Side-chain swaps in a nanobody against a VOC domain-containing protein

The target was a VOC domain-containing protein: MRVRSTAIALTVDDVPTSTKFLADHFGYTERMAADGFASLGRDHTGPDLIFMRRGLEVLPPTLRDVHTAGTIVAFVVDDLDAEQDRLRAEGVEPFLPIREEPWGERLLLVSDPNGVVYELVEWADPGSGR

The starting nanobody, numbered sequentially like the target, was: EVQLVESGGGLVQPGRSLTLSCAASGFTVSDYLMGWYRQAPGKQRELVAAITGDLKMYADSVKGRFTISRDNAKNSIYLQMNSLRPEDTALYYCAKREGLDPLLIYDDDYDYWGQGTQVTVSS

The predicted pose of the binder on its target:
Amino acid sequence: MRVRSTAIALTVDDVPTSTKFLADHFGYTERMAADGFASLGRDHTGPDLIFMRRGLEVLPPTLRDVHTAGTIVAFVVDDLDAEQDRLRAEGVEPFLPIREEPWGERLLLVSDPNGVVYELVEWADPGSGR
Amino acid sequence: EVQLVESGGGLVQPGRSLTLSCAASGFTVSDYLMGWYRQAPGKQRELVAAITGDLKMYADSVKGRFTISRDNAKNSIYLQMNSLRPEDTALYYCAKREGLDPLLIYDDDYDYWGQGTQVTVSS
């Protein structure tokens, strides 16, 4: 299979608030918008993100009245401490502040006003052995 | 036979308006996602606006200035372009997608395109 593009669509109650959150804090740019729809992208890193208002008639019936749950949008970053400081300065408090796992993964979790969960991850230096 | 015929382009001054038309034959426009695309010389083709069901989607660069619409009786779609800028200069194409899913805006492999209509905005 040759994949030409990827996007993830998330159903939310308030599309503008999730759109603004990604644009303000995660470097996303709005590409397309409608009432109850927004498509956002970044400089070719990761898939595009789409927010669709719960209840849109173009949604499949099984997804139409479902608010997104059980999804984590993850970003691998170079300096997790700097990103936590930046997010806090921008008014975003992680509901899980930086935690280090026994295998060397460091992560934090934030949520947007719709409850969509975003994870920032920094891996321990894989070559250092330190 | 599927055909898409764009019209309504021209040379206009900045700040003026144009209405583009796309007459479709061989299919019913309301059964598919329909889009307007544009390509300036030396640039990649870009999605400007799309319509599927009651959902009207716009690129950030044209939001608030352009309006897409559909007339089912004439089996046509339109693009009302207001407050035109020099950067809107391009060859404008009408396109048909193979369904109503708004996610089809991410597939750049289109089955059918019109010939295009030129819009030139210059002082």

All structures and binding outcomes here were computed by a model, not measured.

The first candidate changed the binder's leucine 103 to tryptophan in CDR3, where the leucine lay against the target's Ile50. Predicted affinity hardly moved, so the starting design remained the reference, the best design so far. The model could not place this variant reliably, leaving no contacts to explain the result.

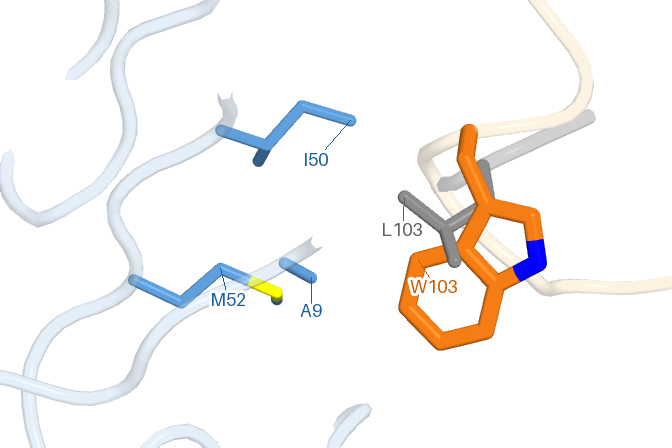
Leucine 103 to tryptophan, with the old side chain in gray, the new one in orange, and target residues Ala9, Ile50 and Met52 in blue. The close-ups each come from a single predicted structure, whose polar contacts are dashed; only those that persist from model to model count as bonds in the text.

Next came tyrosine 58 to glutamate in CDR2. The tyrosine's backbone was hydrogen-bonded to that of target Ala33. Predicted affinity increased greatly, and this candidate became the reference. Glu58 kept the same bond and added nothing, so the contacts did not account for the gain.

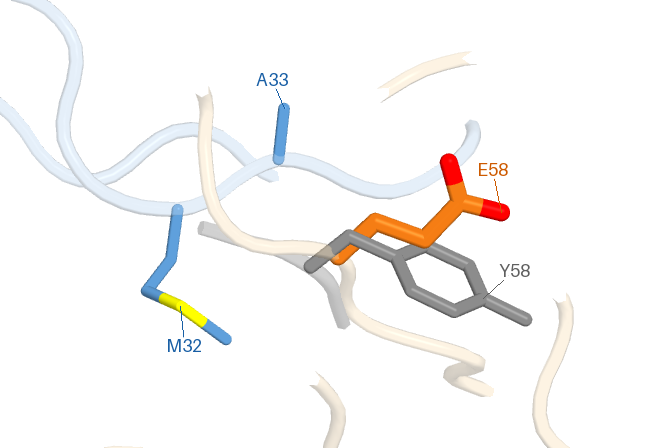
Tyrosine 58 to glutamate, beside target Met32 and Ala33.

In CDR3, tyrosine 106 to leucine replaced a residue that hydrogen-bonded to target Ser39 and rested against Asp48 and Ile50. The swap was expected to enhance affinity and joined Glu58 in the reference. Leu106 retained only the contact with Ile50. Perhaps a smaller, purely nonpolar side chain suited that hydrophobic neighbor well enough to make the hydrogen bond dispensable.

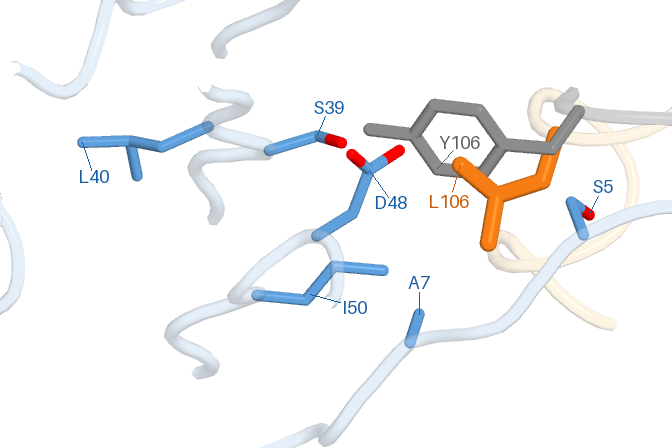
Tyrosine 106 to leucine, among target Ser5, Ala7, Ser39, Leu40, Asp48 and Ile50.

One position earlier, isoleucine 105 to aspartate altered a side chain touching target Met32 and Phe37. Predicted affinity decreased sharply, and the swap was dropped. No dependable binding arrangement emerged. A carboxylate is costly to pull out of water, and these nonpolar neighbors probably offered nothing in return.

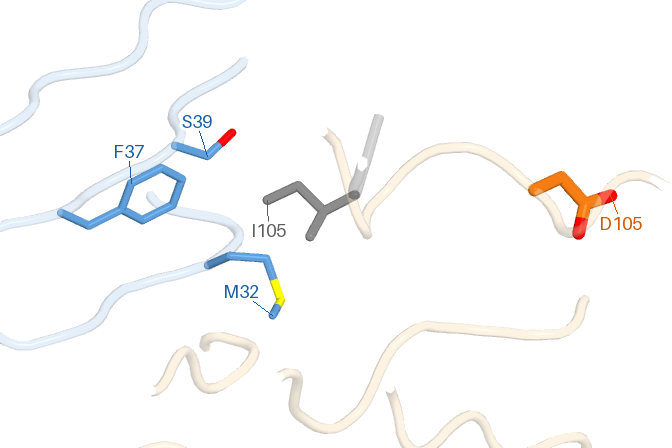
Isoleucine 105 to aspartate, overlaid on the earlier design's pose, with target Met32, Phe37 and Ser39.

Another CDR3 candidate took leucine 100 to tryptophan, where the leucine only grazed target Val58. This was expected to reduce affinity, so the reference stood. The tryptophan made fuller contact with Val58, but the binder's Leu106 left target Ile50 for Arg31. The bulky ring may have gained its contact by displacing the rest of the loop.

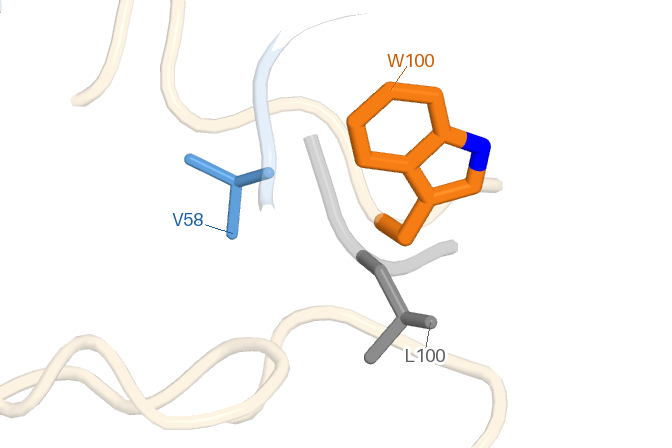
Leucine 100 to tryptophan, next to target Val58.

Two CDR2 swaps then came together, glycine 53 to leucine and glutamate 58 to tryptophan. Gly53 had no consistent target contact, while Glu58 held the backbone bond to target Ala33. Predicted affinity increased, and both entered the reference. Leu53 reached target Glu57 and Val58, and Trp58 kept the backbone bond while covering Ala33 and Ala34. The added packing plausibly outweighed a lost salt bridge between binder Lys63 and target Glu30, though neither swap could be credited alone.

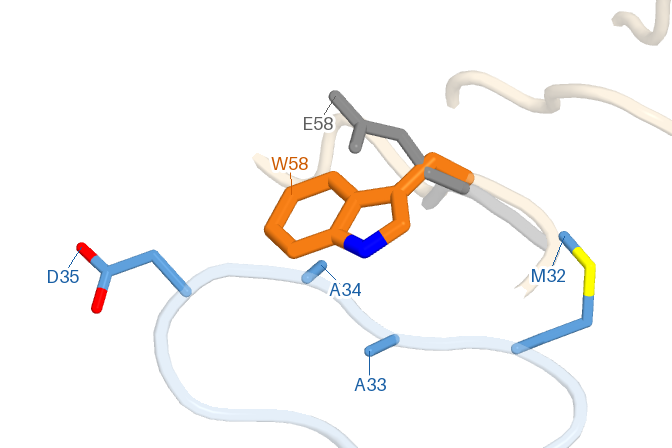
Glutamate 58 to tryptophan, along target Met32, Ala33, Ala34 and Asp35.

Also in CDR2, leucine 55 to threonine changed a residue nestled among target Ala34, Phe37, Leu56 and Val58. A large decrease in predicted affinity followed, and leucine stayed. Thr55 merely brushed Ala34, and was probably too short and polar to fill this hydrophobic patch.

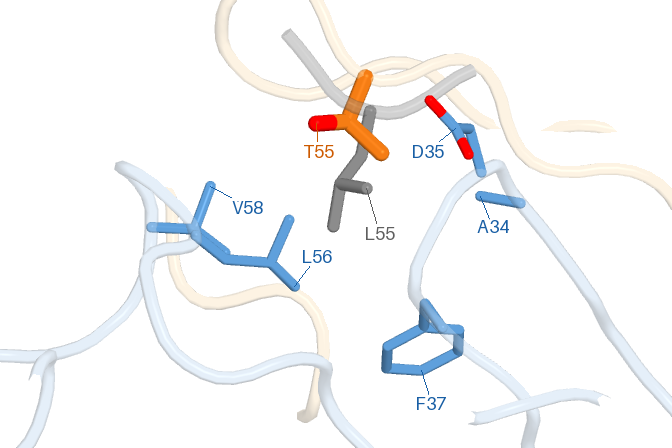
Leucine 55 to threonine, with target Ala34, Asp35, Phe37, Leu56 and Val58.

The following candidate paired leucine 53 to valine with leucine 55 to isoleucine. Leu53 had touched target Glu57 and Val58, and Leu55 the patch just described. The pair was expected to reduce affinity and was set aside. Val53 kept its predecessor's partners, whereas Ile55 held only Phe37. That suggested that branching close to the backbone fitted position 55 poorly, although this candidate could not separate the swaps.

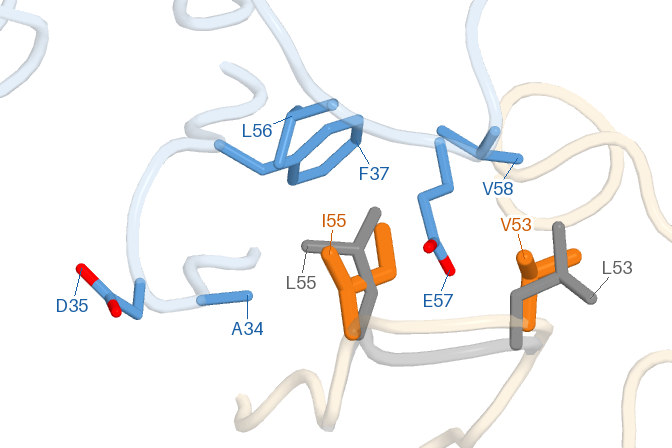
Leucine 55 to isoleucine and leucine 53 to valine, with target Ala34, Asp35, Phe37, Leu56, Glu57 and Val58.

Threonine 52 to leucine was then combined with leucine 55 to phenylalanine. Thr52, also in CDR2, had only skimmed target Val58, at the edge of the patch occupied by Leu55. Predicted affinity decreased steeply, and neither swap was kept. The model gave no trustworthy placement for this candidate. Crowding from the larger side chains was a possible cause, but either or both could have been responsible.

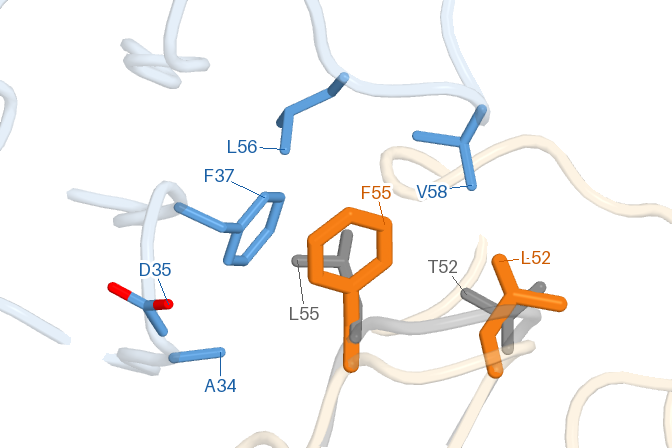
Leucine 55 to phenylalanine and threonine 52 to leucine, with target Ala34, Asp35, Phe37, Leu56 and Val58.

Back in CDR3, proline 102 to leucine came with aspartate 109 to glutamate. Pro102 sat against target Phe37 and Val58, and Asp109 lay along target Arg4 in a salt bridge. Together the swaps were expected to reduce affinity, leaving the reference unchanged. Glu109 preserved the interactions with Arg4, and Leu102 added target Met52 to the proline's partners, but binder Leu106 lost Ile50. Removing the rigid proline may have reshaped the loop, though the longer acid could also have contributed.

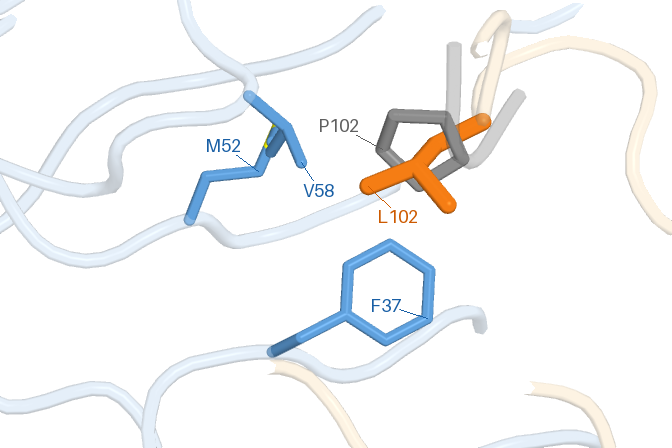
Proline 102 to leucine, near target Phe37, Met52 and Val58.

In CDR2, aspartate 54 to proline removed a negative charge that sat close to another, the target's Glu57. Predicted affinity decreased, and aspartate was retained. Pro54 made only glancing contact with Glu57 and Val58, and the binder's Leu53 came away from Glu57. Proline's restricted backbone may have cost more than any relief from repulsion was worth.

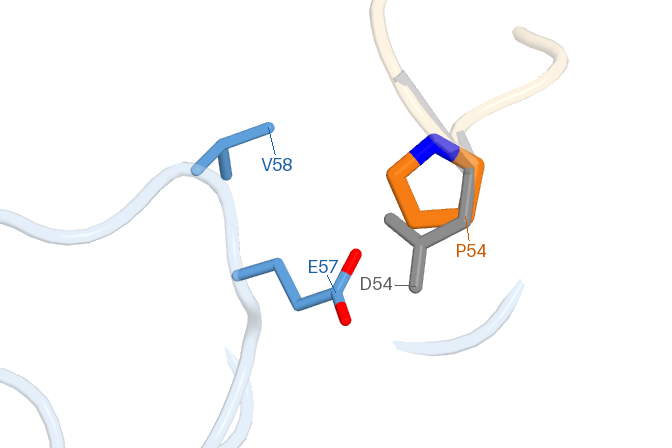
Aspartate 54 to proline, beside target Glu57 and Val58.

Proline 102 to isoleucine revisited, as a single swap, the residue lying on target Phe37 and Val58. It was expected to reduce affinity and was not carried forward. Ile102 kept those partners and added Met52. However, binder Ile105 lost target Phe37, and Leu106 moved from target Ile50 to Arg31 and Met32. Both candidates lacking the proline had thus pulled Leu106 off Ile50, suggesting that the ring helped hold CDR3 in shape.

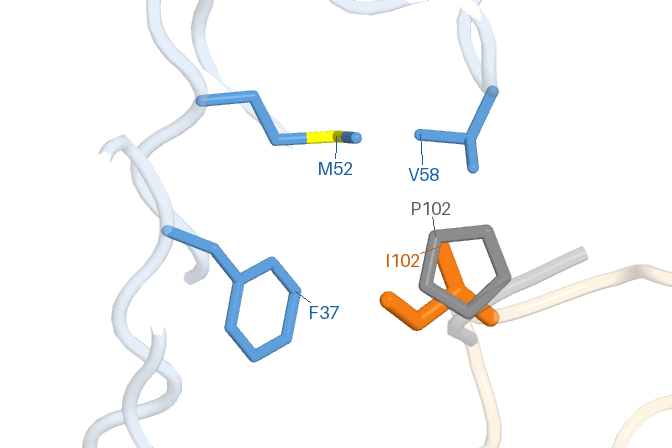
Proline 102 to isoleucine, near target Phe37, Met52 and Val58.

Another candidate joined tryptophan 58 to tyrosine with aspartate 109 to glycine. Trp58 had covered target Ala33 and Ala34, and Asp109 had paired with target Arg4. The result was a decrease in predicted affinity, and the reference held. Tyr58 kept just the backbone bond, and Gly109 scarcely reached Arg4. Binder Lys63 regained its salt bridge to target Glu30, and Leu106 picked up target Ala7. These gains apparently did not offset the lost packing and charge pairing, whose separate costs remained unknown.

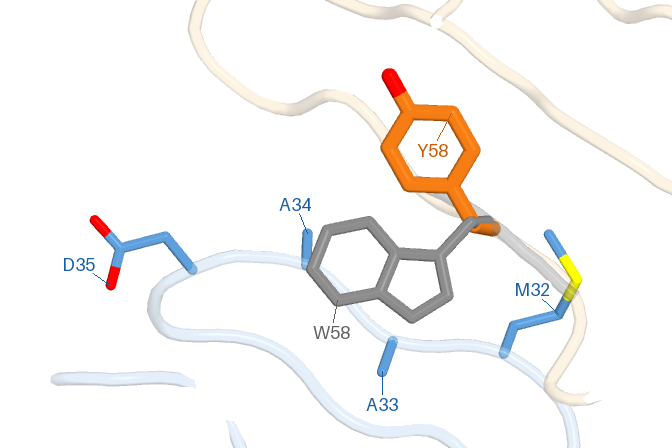
Tryptophan 58 to tyrosine, along target Met32, Ala33, Ala34 and Asp35.

Leucine 53 to valine was then tried alone, at the position touching target Glu57 and Val58. Predicted affinity was essentially unchanged, and leucine remained in the reference. Valine kept the same partners, while binder Asp54 gained contact with target Leu56 and Glu57, including a hydrogen bond to the latter's backbone. Either aliphatic residue seemed to serve here, which pointed to Ile55 as the likely liability in the earlier pairing.

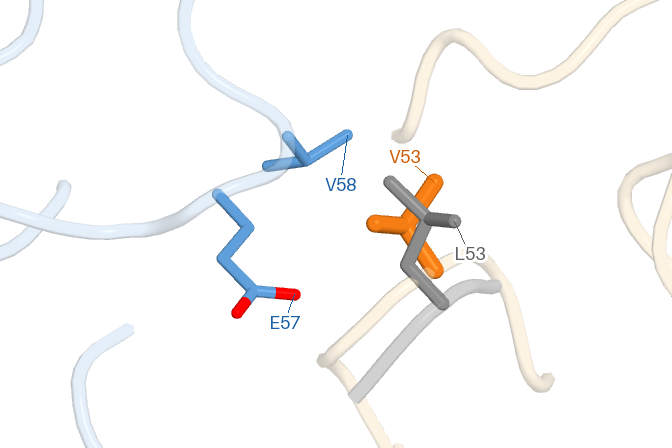
Leucine 53 to valine, beside target Glu57 and Val58.

Tryptophan 58 to tyrosine was also combined with isoleucine 105 to valine. The tryptophan had rested on target Ala33 and Ala34, and the isoleucine on Met32 and Phe37. This candidate was expected to reduce affinity greatly and was discarded. Tyr58 again kept only its backbone bond, and Val105 had just a faint contact with Met32. Binder Leu53 lost target Glu57, although the salt bridge from Lys63 to target Glu30 returned. Thinner hydrophobic packing in both loops was the likely cause, with neither swap isolated.

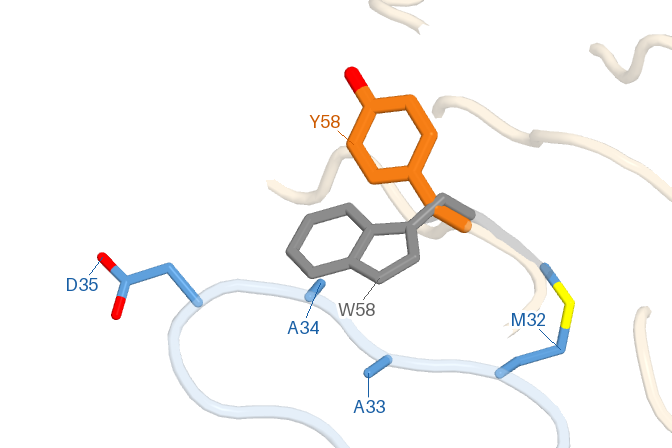
Tryptophan 58 to tyrosine, with target Met32, Ala33, Ala34 and Asp35.

The best design overall carried glycine 53 to leucine, tyrosine 58 to tryptophan by way of glutamate, and tyrosine 106 to leucine. Its predicted affinity was far above that of the start, and its interface was modelled with confidence. Its sequence was: EVQLVESGGGLVQPGRSLTLSCAASGFTVSDYLMGWYRQAPGKQRELVAAITLDLKMWADSVKGRFTISRDNAKNSIYLQMNSLRPEDTALYYCAKREGLDPLLILDDDYDYWGQGTQVTVSS

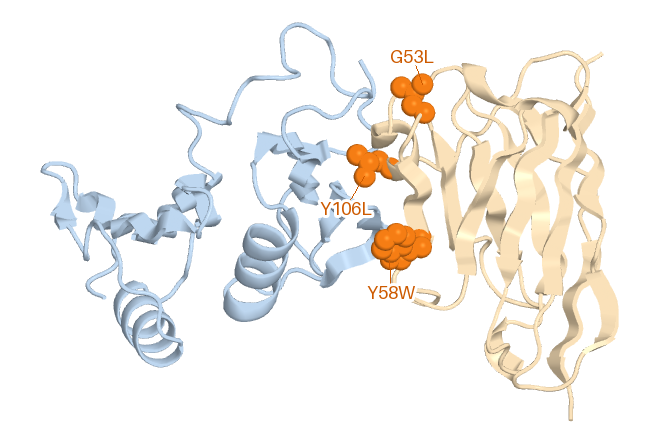
The whole final complex, with the target in pale blue, the binder in pale orange, and side chains that differ from the start as orange spheres.

The predictions favored a binder that covered the hydrophobic surface around target Phe37 with closely fitting nonpolar side chains. The clearest preferences were for leucine at binder position 55, isoleucine at 105 and proline at 102, with leucine favored over tyrosine at 106, against target Ile50. Position 53 accepted leucine or valine. Position 58 bonded to target Ala33 through its backbone with every residue tried; glutamate outperformed tyrosine there, and tryptophan added packing but was never tested alone.

Around that core, the best design kept binder Leu47 on target Met32, Met57 on target Ala34 and Phe37, and the acidic Asp107 and Asp109 paired with target Arg4, although none of these was varied alone. The predictions disfavored short polar or charged residues at 55 and 105, tryptophan at 100 and proline at 54, and they did not reward new local contacts that came at the expense of the packing elsewhere in CDR3.